# Editing a nanobody against ribonuclease P protein

The target is the ribonuclease P protein component from unclassified Flavobacteriaceae.

Target sequence: MFSLPKLFRLKNENQIKLLFDKGKTITYGGITLKYLQTNDELKVGFSAPKRRFPKAVLRNKIKRRMRESFRLQYREILGVDFKGLGYFIFTSKKEVKTSDVHRTFTNILTKWKNSEA

Starting nanobody, numbered sequentially along the chain: QVQLVETGGGLVQTGGSLRLSCKASGRDIDKYKIGWFRQAPGKERDFVAKILVLFGITTYADSVKGRFTISRDNASNMVYLLMNNLKPEDTAVYYCAAANEFENGITDAEKYKYWGQGTQVTVSS

Backbone model:
């Protein structure tokens, strides 16, 4: 319950390599999701590239907003038993509002869920 | 819009070492991954190594694992290939190449849009 973010962390190098070599891509609203179905419980990661956002404070703000939007919506949209690997990369060239990130995640998570049908 | 320049090639004896460098420049270079390929006489271009810059995760062809090391300078657009324990079969023109950062199948040369001119590596027996 209170430790949900730790359960969702995608950190394993082999899983990241597999995801980026074999995964599929959804791009919407300045965010790109790499995703792959696996037999393991859901693992996700979030990135704001240094090459576009050199200041760490801004990168951390962007990552926090993405993580927050995912946390608020994933159970309703993906379901509690959803399995797979995902990595969300902020690809917009400018900072965006929290409400825009939420709307973007609604669309991306819906597309991800539908890709399994 | 991306320019790639390889340096560091040359003639070396079996068992020797070389370090290849690839300088990437141009507009929007941050949208690309960079990898190394090689082409031996009479053969197609073969994958050698790549690095997922965002994570620092490396991938090598089986023929070079344990002997070659790909790396990147954090402050620049330089990518290196350190080649140790060279063998005559490593003789080839070595290319650095760039592909879109989200492109799958990154070991396939046809997925790479931009290529350097190549640098010759010759390993004498």
């Amino acid at each position: 319950m209170f430790s949900l973010p730790k359960l969702f962390r995608l950190k394993n190098e082999n899983q990241i390599k597999l995801l980026f070599d074999k995964g599929k891509t959804i791009t919407y609203g300045g965010i790109t999701l790499k995703y792959l179905q696996t037999n393991d419980e859901l693992k996700v990661g979030f990135s704001a590239p240094k090459r576009r956002f050199p200041k760490a404070v801004l990168r951390n703000k962007i990552k926090r907003r993405m993580r927050e939007s995912f946390r608020l919506q994933y159970r309703e949209i993906l379901g509690v038993d959803f399995k797979g690997l995902g990595y969300f990369i902020f690809t917009s060239k400018k900072e965006v509002k929290t409400s825009d990130v939420h709307r973007t995640f609604t669309n991306i998570l819906t597309k991800w869920k539908n890709s399994e049908a | 819009q991306v320019q790639l320049v390889e340096t560091g090639g040359g003639l070396v004896q079996t068992g020797g070492s070389l370090r290849l460098s690839c300088k990437a420049s141009g507009r929007d270079i941050d949208k690309y991954k960079i990898g190394w390929f090689r082409q031996a006489p009479g053969k197609e271009r073969d994958f050698v190594a790549k690095i997922l810059v965002l994570f620092g995760i490396t991938t090598y062809a089986d023929s070079v694992k344990g002997r070659f090391t790909i790396s990147r300078d954090n402050a620049s657009n330089m990518v290196y290939l350190l080649m140790n324990n060279l063998k005559p079969e490593d003789t080839a023109v070595y290319y650095c190449a760039a592909a879109n950062e989200f492109e799958n199948g990154i070991t396939d040369a046809e997925k790479y849009k931009y290529w350097g001119q190549g640098t010759q590596v010759t390993v004498s027996s």

All structures here are computed, so every effect on binding is a prediction, not a measurement.

## The aromatic side chains of CDR2 and CDR3

Problem: What does D30A+F55Y+I106V do to the starting nanobody?

Solution: It is predicted to diminish binding sharply. Binder D30 originally forms a salt bridge with target R51, F55 nestles against target I16, F20 and Y87, and I106 grazes target D21. Alanine cannot supply that salt bridge, but the variant has no reliable pose in which to tell the edits apart.

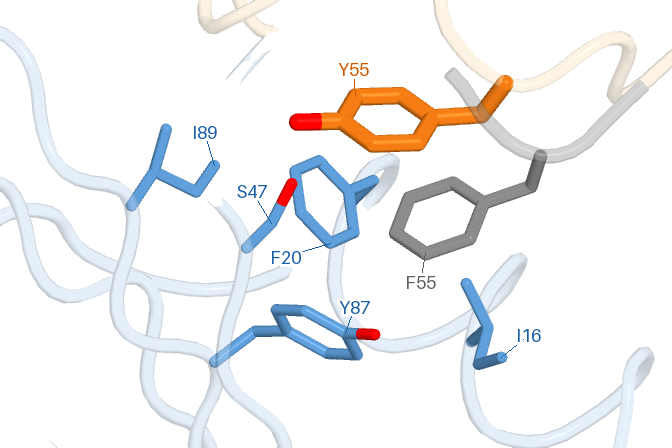
F55Y overlaid on the earlier pose near target I16, F20 and Y87, with the old side chain gray, the new one orange and target residues blue. In every panel, a dashed line is a polar contact in that particular model; some don't hold up in repeat predictions, and the text doesn't count them.

Problem: How does F55Y fare alone?

Solution: This edit is also predicted to diminish binding sharply, and the pose is again uncertain. Tyrosine adds only a hydroxyl, which suggests that the largely hydrophobic patch at target I16, F20 and Y87 has little room for an extra polar atom at the ring's tip.

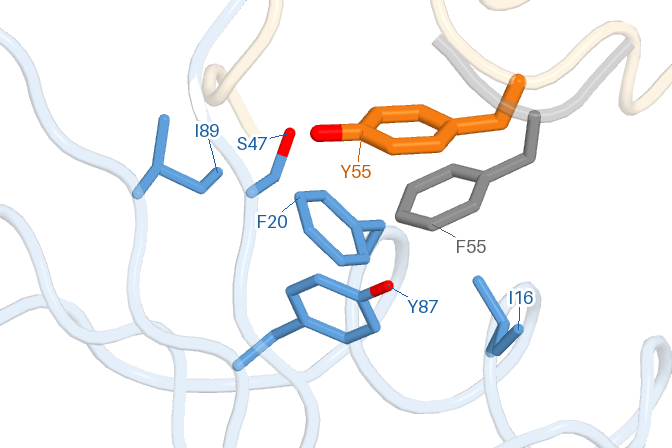
F55Y overlaid on the earlier pose, with target I16, F20, S47, Y87 and I89.

Problem: What about the same exchange in CDR3, F102Y?

Solution: F102Y is predicted to diminish binding. The binder's original ring lies on target T32, I89 and T91, while its backbone hydrogen-bonds to target K34. The hydroxyl may be awkward to bury there, though no dependable pose shows this. The starting design remains the current lead.

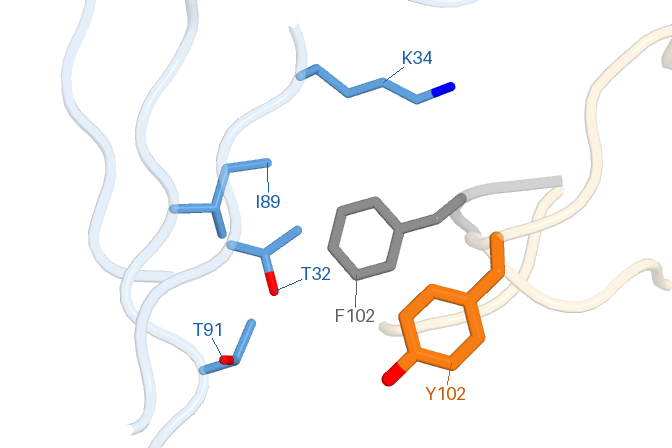
F102Y overlaid on the earlier pose, with target T32, K34, I89 and T91.

## CDR3 near target D21

Problem: What happens with I106T?

Solution: A large boost to binding is predicted, and this variant becomes the current lead. Both side chains only brush target D21, so direct contact does not explain the gain. Elsewhere, binder K33 gains a salt bridge to target D21 and a hydrogen bond to the target's F20 backbone. Binder N104 reaches the backbone of target K22, while F102 leaves target T91. A smaller, polar residue may let the loop settle better beside this charged surface.

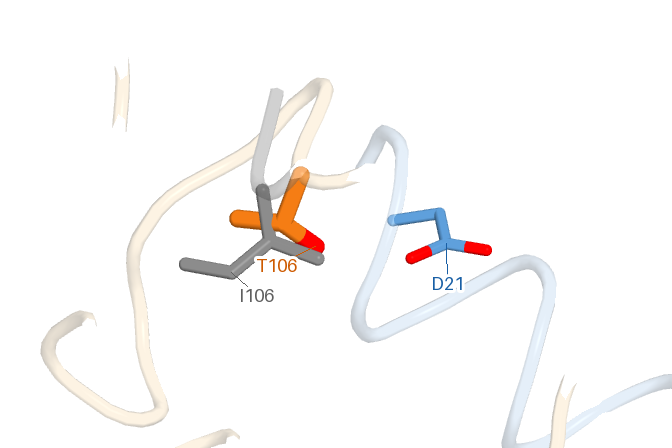
I106T beside target D21.

Problem: How does the current lead respond to E101I+G105D?

Solution: The pair is predicted to boost binding and is carried forward. Binder position 101 trades a salt bridge with target R51 for hydrophobic contact with target F20. D105 keeps glycine's backbone hydrogen bond to target D21 and adds a salt bridge to target K22, which may offset sitting near D21's negative charge. Binder T106 now hydrogen-bonds to D21 too, although L54 loses touch with target P49. Either edit could account for the gain.

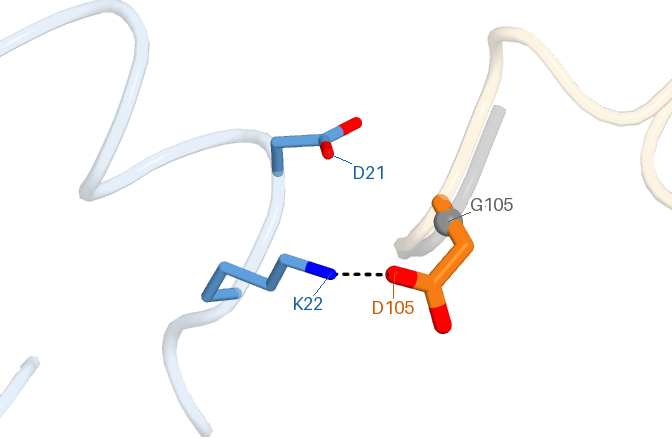
G105D with target D21 and K22.

Problem: Does D108I change anything?

Solution: Predicted binding stays about level. Neither side chain makes lasting contact with the target, which probably explains the indifference, though binder N77 loses its hydrogen bond to target R51. The edit is not kept.

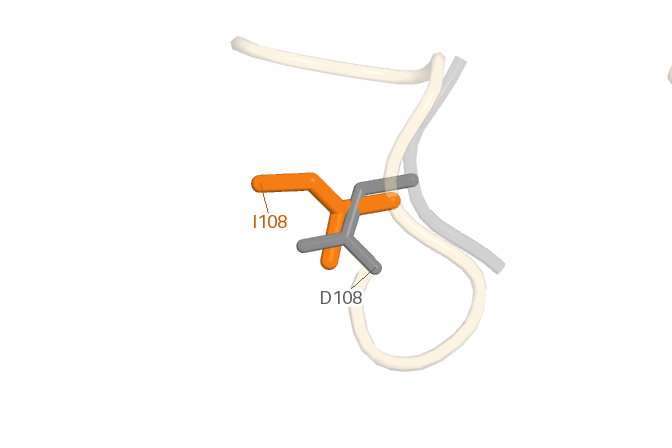
D108I, with no target residue near enough to draw.

## The target's helix and neighboring strands

Problem: What is the effect of K31S+I57D+F102V?

Solution: Together they are predicted to diminish binding greatly, and no trustworthy pose emerges. Serine removes a binder positive charge near target R52, which ought to be harmless. However, aspartate replaces an isoleucine resting on the target helix at E13, I16 and K17, where E13 could repel it. Valine is probably too short to cover F102's footprint on target F20, T32, K34 and I89.

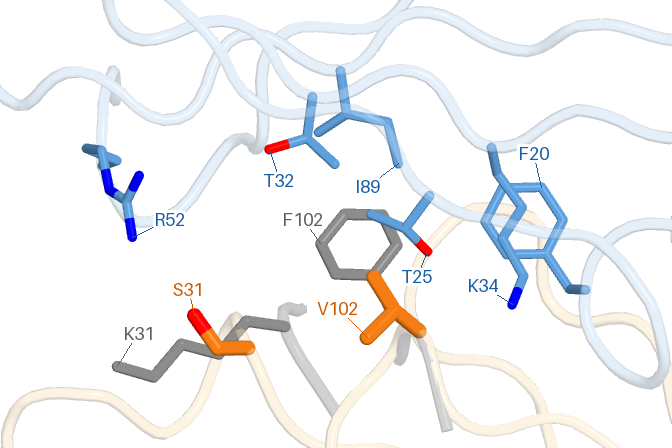
F102V and K31S overlaid on the earlier pose, with target F20, T32, K34, R52 and I89.

Problem: Where does L54F+F102L+N104L take the design?

Solution: Predicted binding is heavily diminished, with the placement of the nanobody left in doubt. In the current lead, L54 and F102 both touch target I89, and N104 hydrogen-bonds to target K34 and the backbone of K22 and G23. Leucine's side chain cannot make such bonds, and moving the ring from 102 to 54 may disturb the packing.

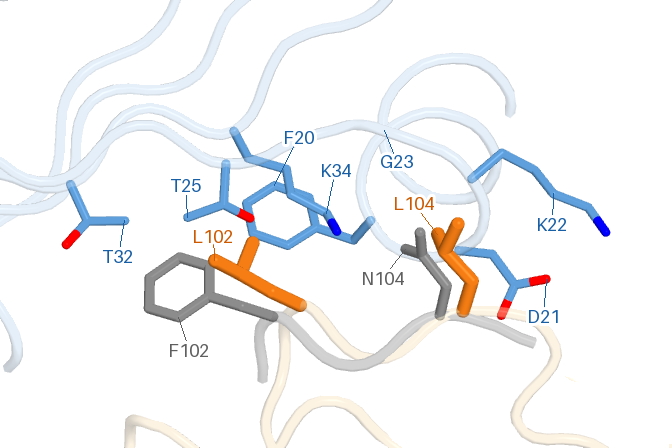
F102L and N104L overlaid on the earlier pose, with target F20, K22, G23, T32 and K34.

Problem: And L54R+I101L+F102S?

Solution: This variant is predicted to diminish binding steeply. Binder R54 swaps packing on target I89 for a hydrogen bond to target S47. S102 retains the backbone bond to target K34 but none of the ring's packing, whereas L101 still meets target F20. The binder also loses its D28 and N77 links to target R52 and R51, respectively. The lost hydrophobic cover over I89 is a plausible cause.

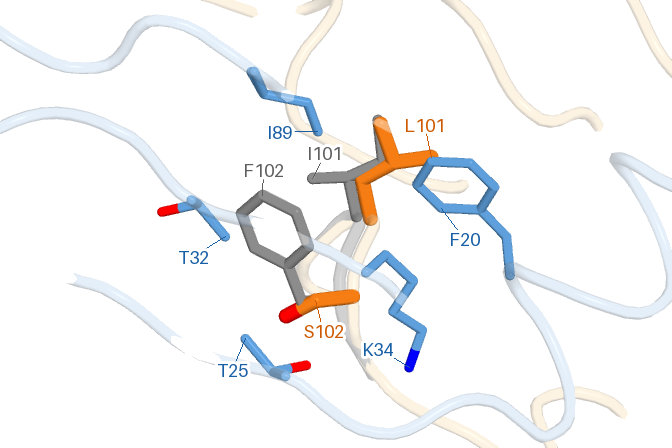
F102S and I101L with target F20, T25, T32, K34 and I89.

Problem: What comes of R27Y+F55R+I57L?

Solution: The combination is predicted to diminish binding. Binder position 27 stays clear of the target, and L57 preserves the contacts with target E13, I16 and K17. Suspicion therefore falls on R55, which hydrogen-bonds to target Y87 but gives up phenylalanine's hydrophobic contacts. Binder F102 also slips off target F20 and K34.

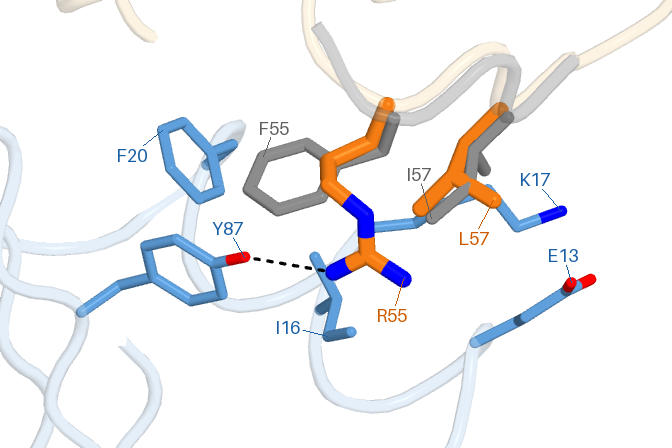
I57L and F55R with target E13, I16, K17, F20 and Y87.

Problem: How does L52F+F55L+D105I compare with the current lead?

Solution: It is predicted to diminish binding substantially. Binder F52 still touches target F20, but L55 keeps only target Y87, losing I16 and F20. I105 holds a backbone bond to target D21 while forfeiting the K22 salt bridge. Binder I101 leaves target F20 as well, and a new bond from binder D30 to the target's R51 backbone apparently cannot compensate.

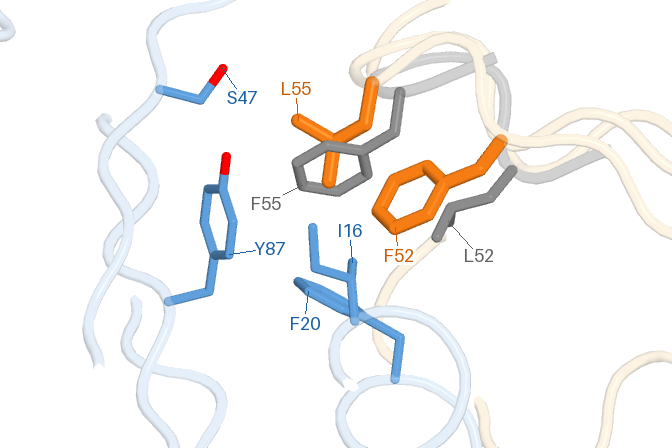
F55L and L52F with target I16, F20, S47 and Y87.

## CDR1, CDR3 and the target's loops

Problem: What follows from K31L+L52I+E103G?

Solution: These edits are predicted to boost binding, making this variant the current lead. Binder K31 sat near the like-charged target R52, whereas L31 rests on target P49. Binder D30 now packs against target R51, with a salt bridge and a hydrogen bond to its backbone. I52 touches target F20 more lightly than leucine did, and position 103 stays marginal. Relieving repulsion at this basic loop is an appealing explanation, though no variant isolates it.

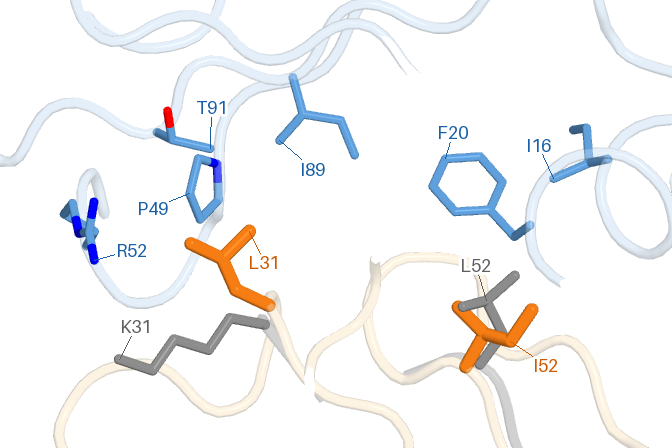
K31L and L52I with target I16, F20, P49, R52 and I89.

Problem: What does D30V+F102D do?

Solution: Predicted binding is severely diminished, and the complex cannot be placed with confidence. Valine cannot reproduce binder D30's salt bridge to target R51 or its hydrogen bonds to the target's K50 and R51 backbone. Aspartate puts a charge where F102 covered target F20, T25, T32, K34, I89 and T91. Either change could be costly.

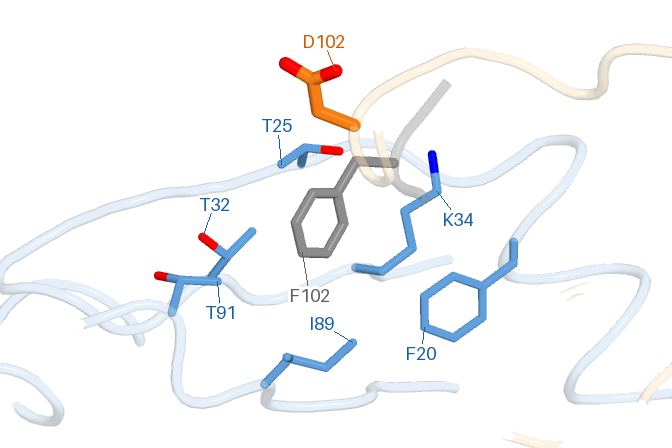
F102D overlaid on the earlier pose, with target F20, T25, T32, K34, I89 and T91.

Problem: How does V53M+N104T+D105G perform?

Solution: It is predicted to diminish binding. Binder position 53 only skims target R51 either way. T104 still touches target K22 but loses asparagine's hydrogen bonds, and G105 gives up the K22 salt bridge and the bonds to target D21. Binder F102 loses packing on target F20 and K34. New backbone bonds to target T25, K34 and R51 seem insufficient in return.

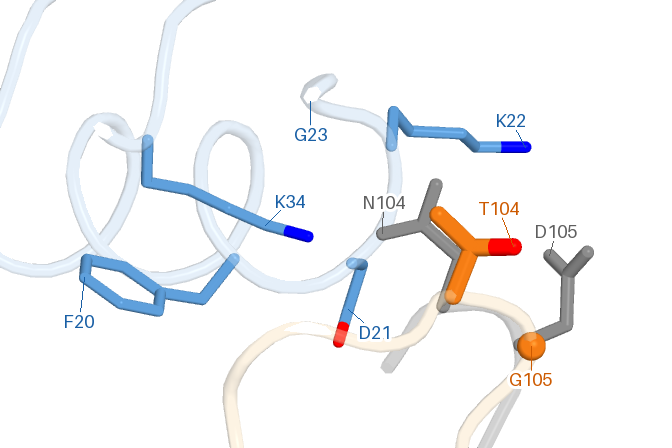
N104T and D105G with target F20, D21, K22, G23 and K34.

Problem: What is the result of F102H+N104H+D105N?

Solution: The variant is predicted to diminish binding by a wide margin. Binder H102 stays on target T25 and T32 and makes backbone hydrogen bonds, but no longer reaches target F20, I89 or T91. H104 retains only the bond to the target's G23 backbone. Neutral N105 keeps a backbone bond to target D21 but loses the K22 salt bridge. Similar shapes seem unable to replace the original hydrophobicity, bonding geometry and charge.

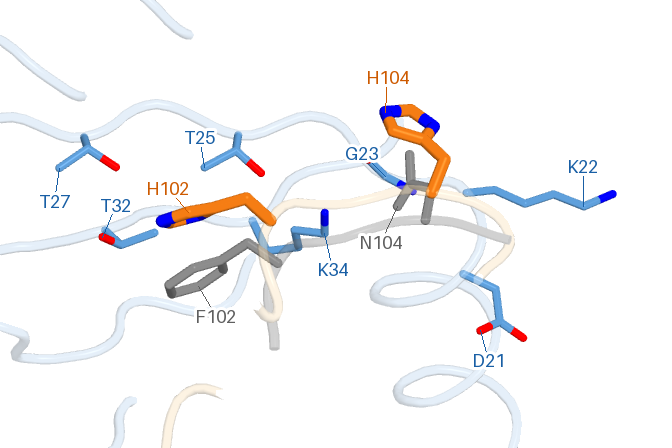
F102H and N104H with target D21, K22, G23, T25, T32 and K34.

## What this target wants

The best design carries K31L+L52I+E101I+E103G+G105D+I106T. It has a confidently modeled interface and is predicted to bind far better than the start.

Final sequence: QVQLVETGGGLVQTGGSLRLSCKASGRDIDLYKIGWFRQAPGKERDFVAKIIVLFGITTYADSVKGRFTISRDNASNMVYLLMNNLKPEDTAVYYCAAANIFGNDTTDAEKYKYWGQGTQVTVSS

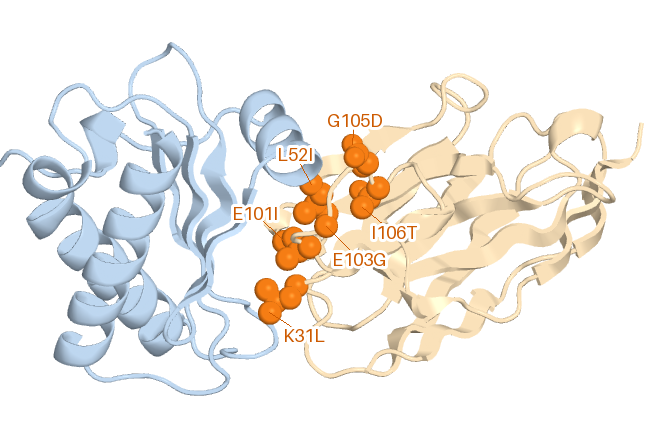
The final complex, with the target pale blue, the binder pale orange and side chains that differ from the start as orange spheres.

The predictions favor phenylalanine at binder positions 55 and 102, covering target I16, F20 and Y87 and the strand surface around T32 and I89. Aliphatic binder residues L54, I57 and I101 complete that cover.

Beside target D21 through G23, the favored binder residues are polar: N104 for hydrogen bonds, D105 opposite target K22, threonine at 106, and the binder's K50 opposite target D21. At the target's P49 to R52 loop, the predictions favor acidic binder D28 and D30 with a neutral, hydrophobic L31.

They argue against replacing either phenylalanine, even with tyrosine. More tentatively, since those edits came in groups, they discourage stripping the polar groups from binder D30, N104 and D105 or placing a positive charge beside target R52.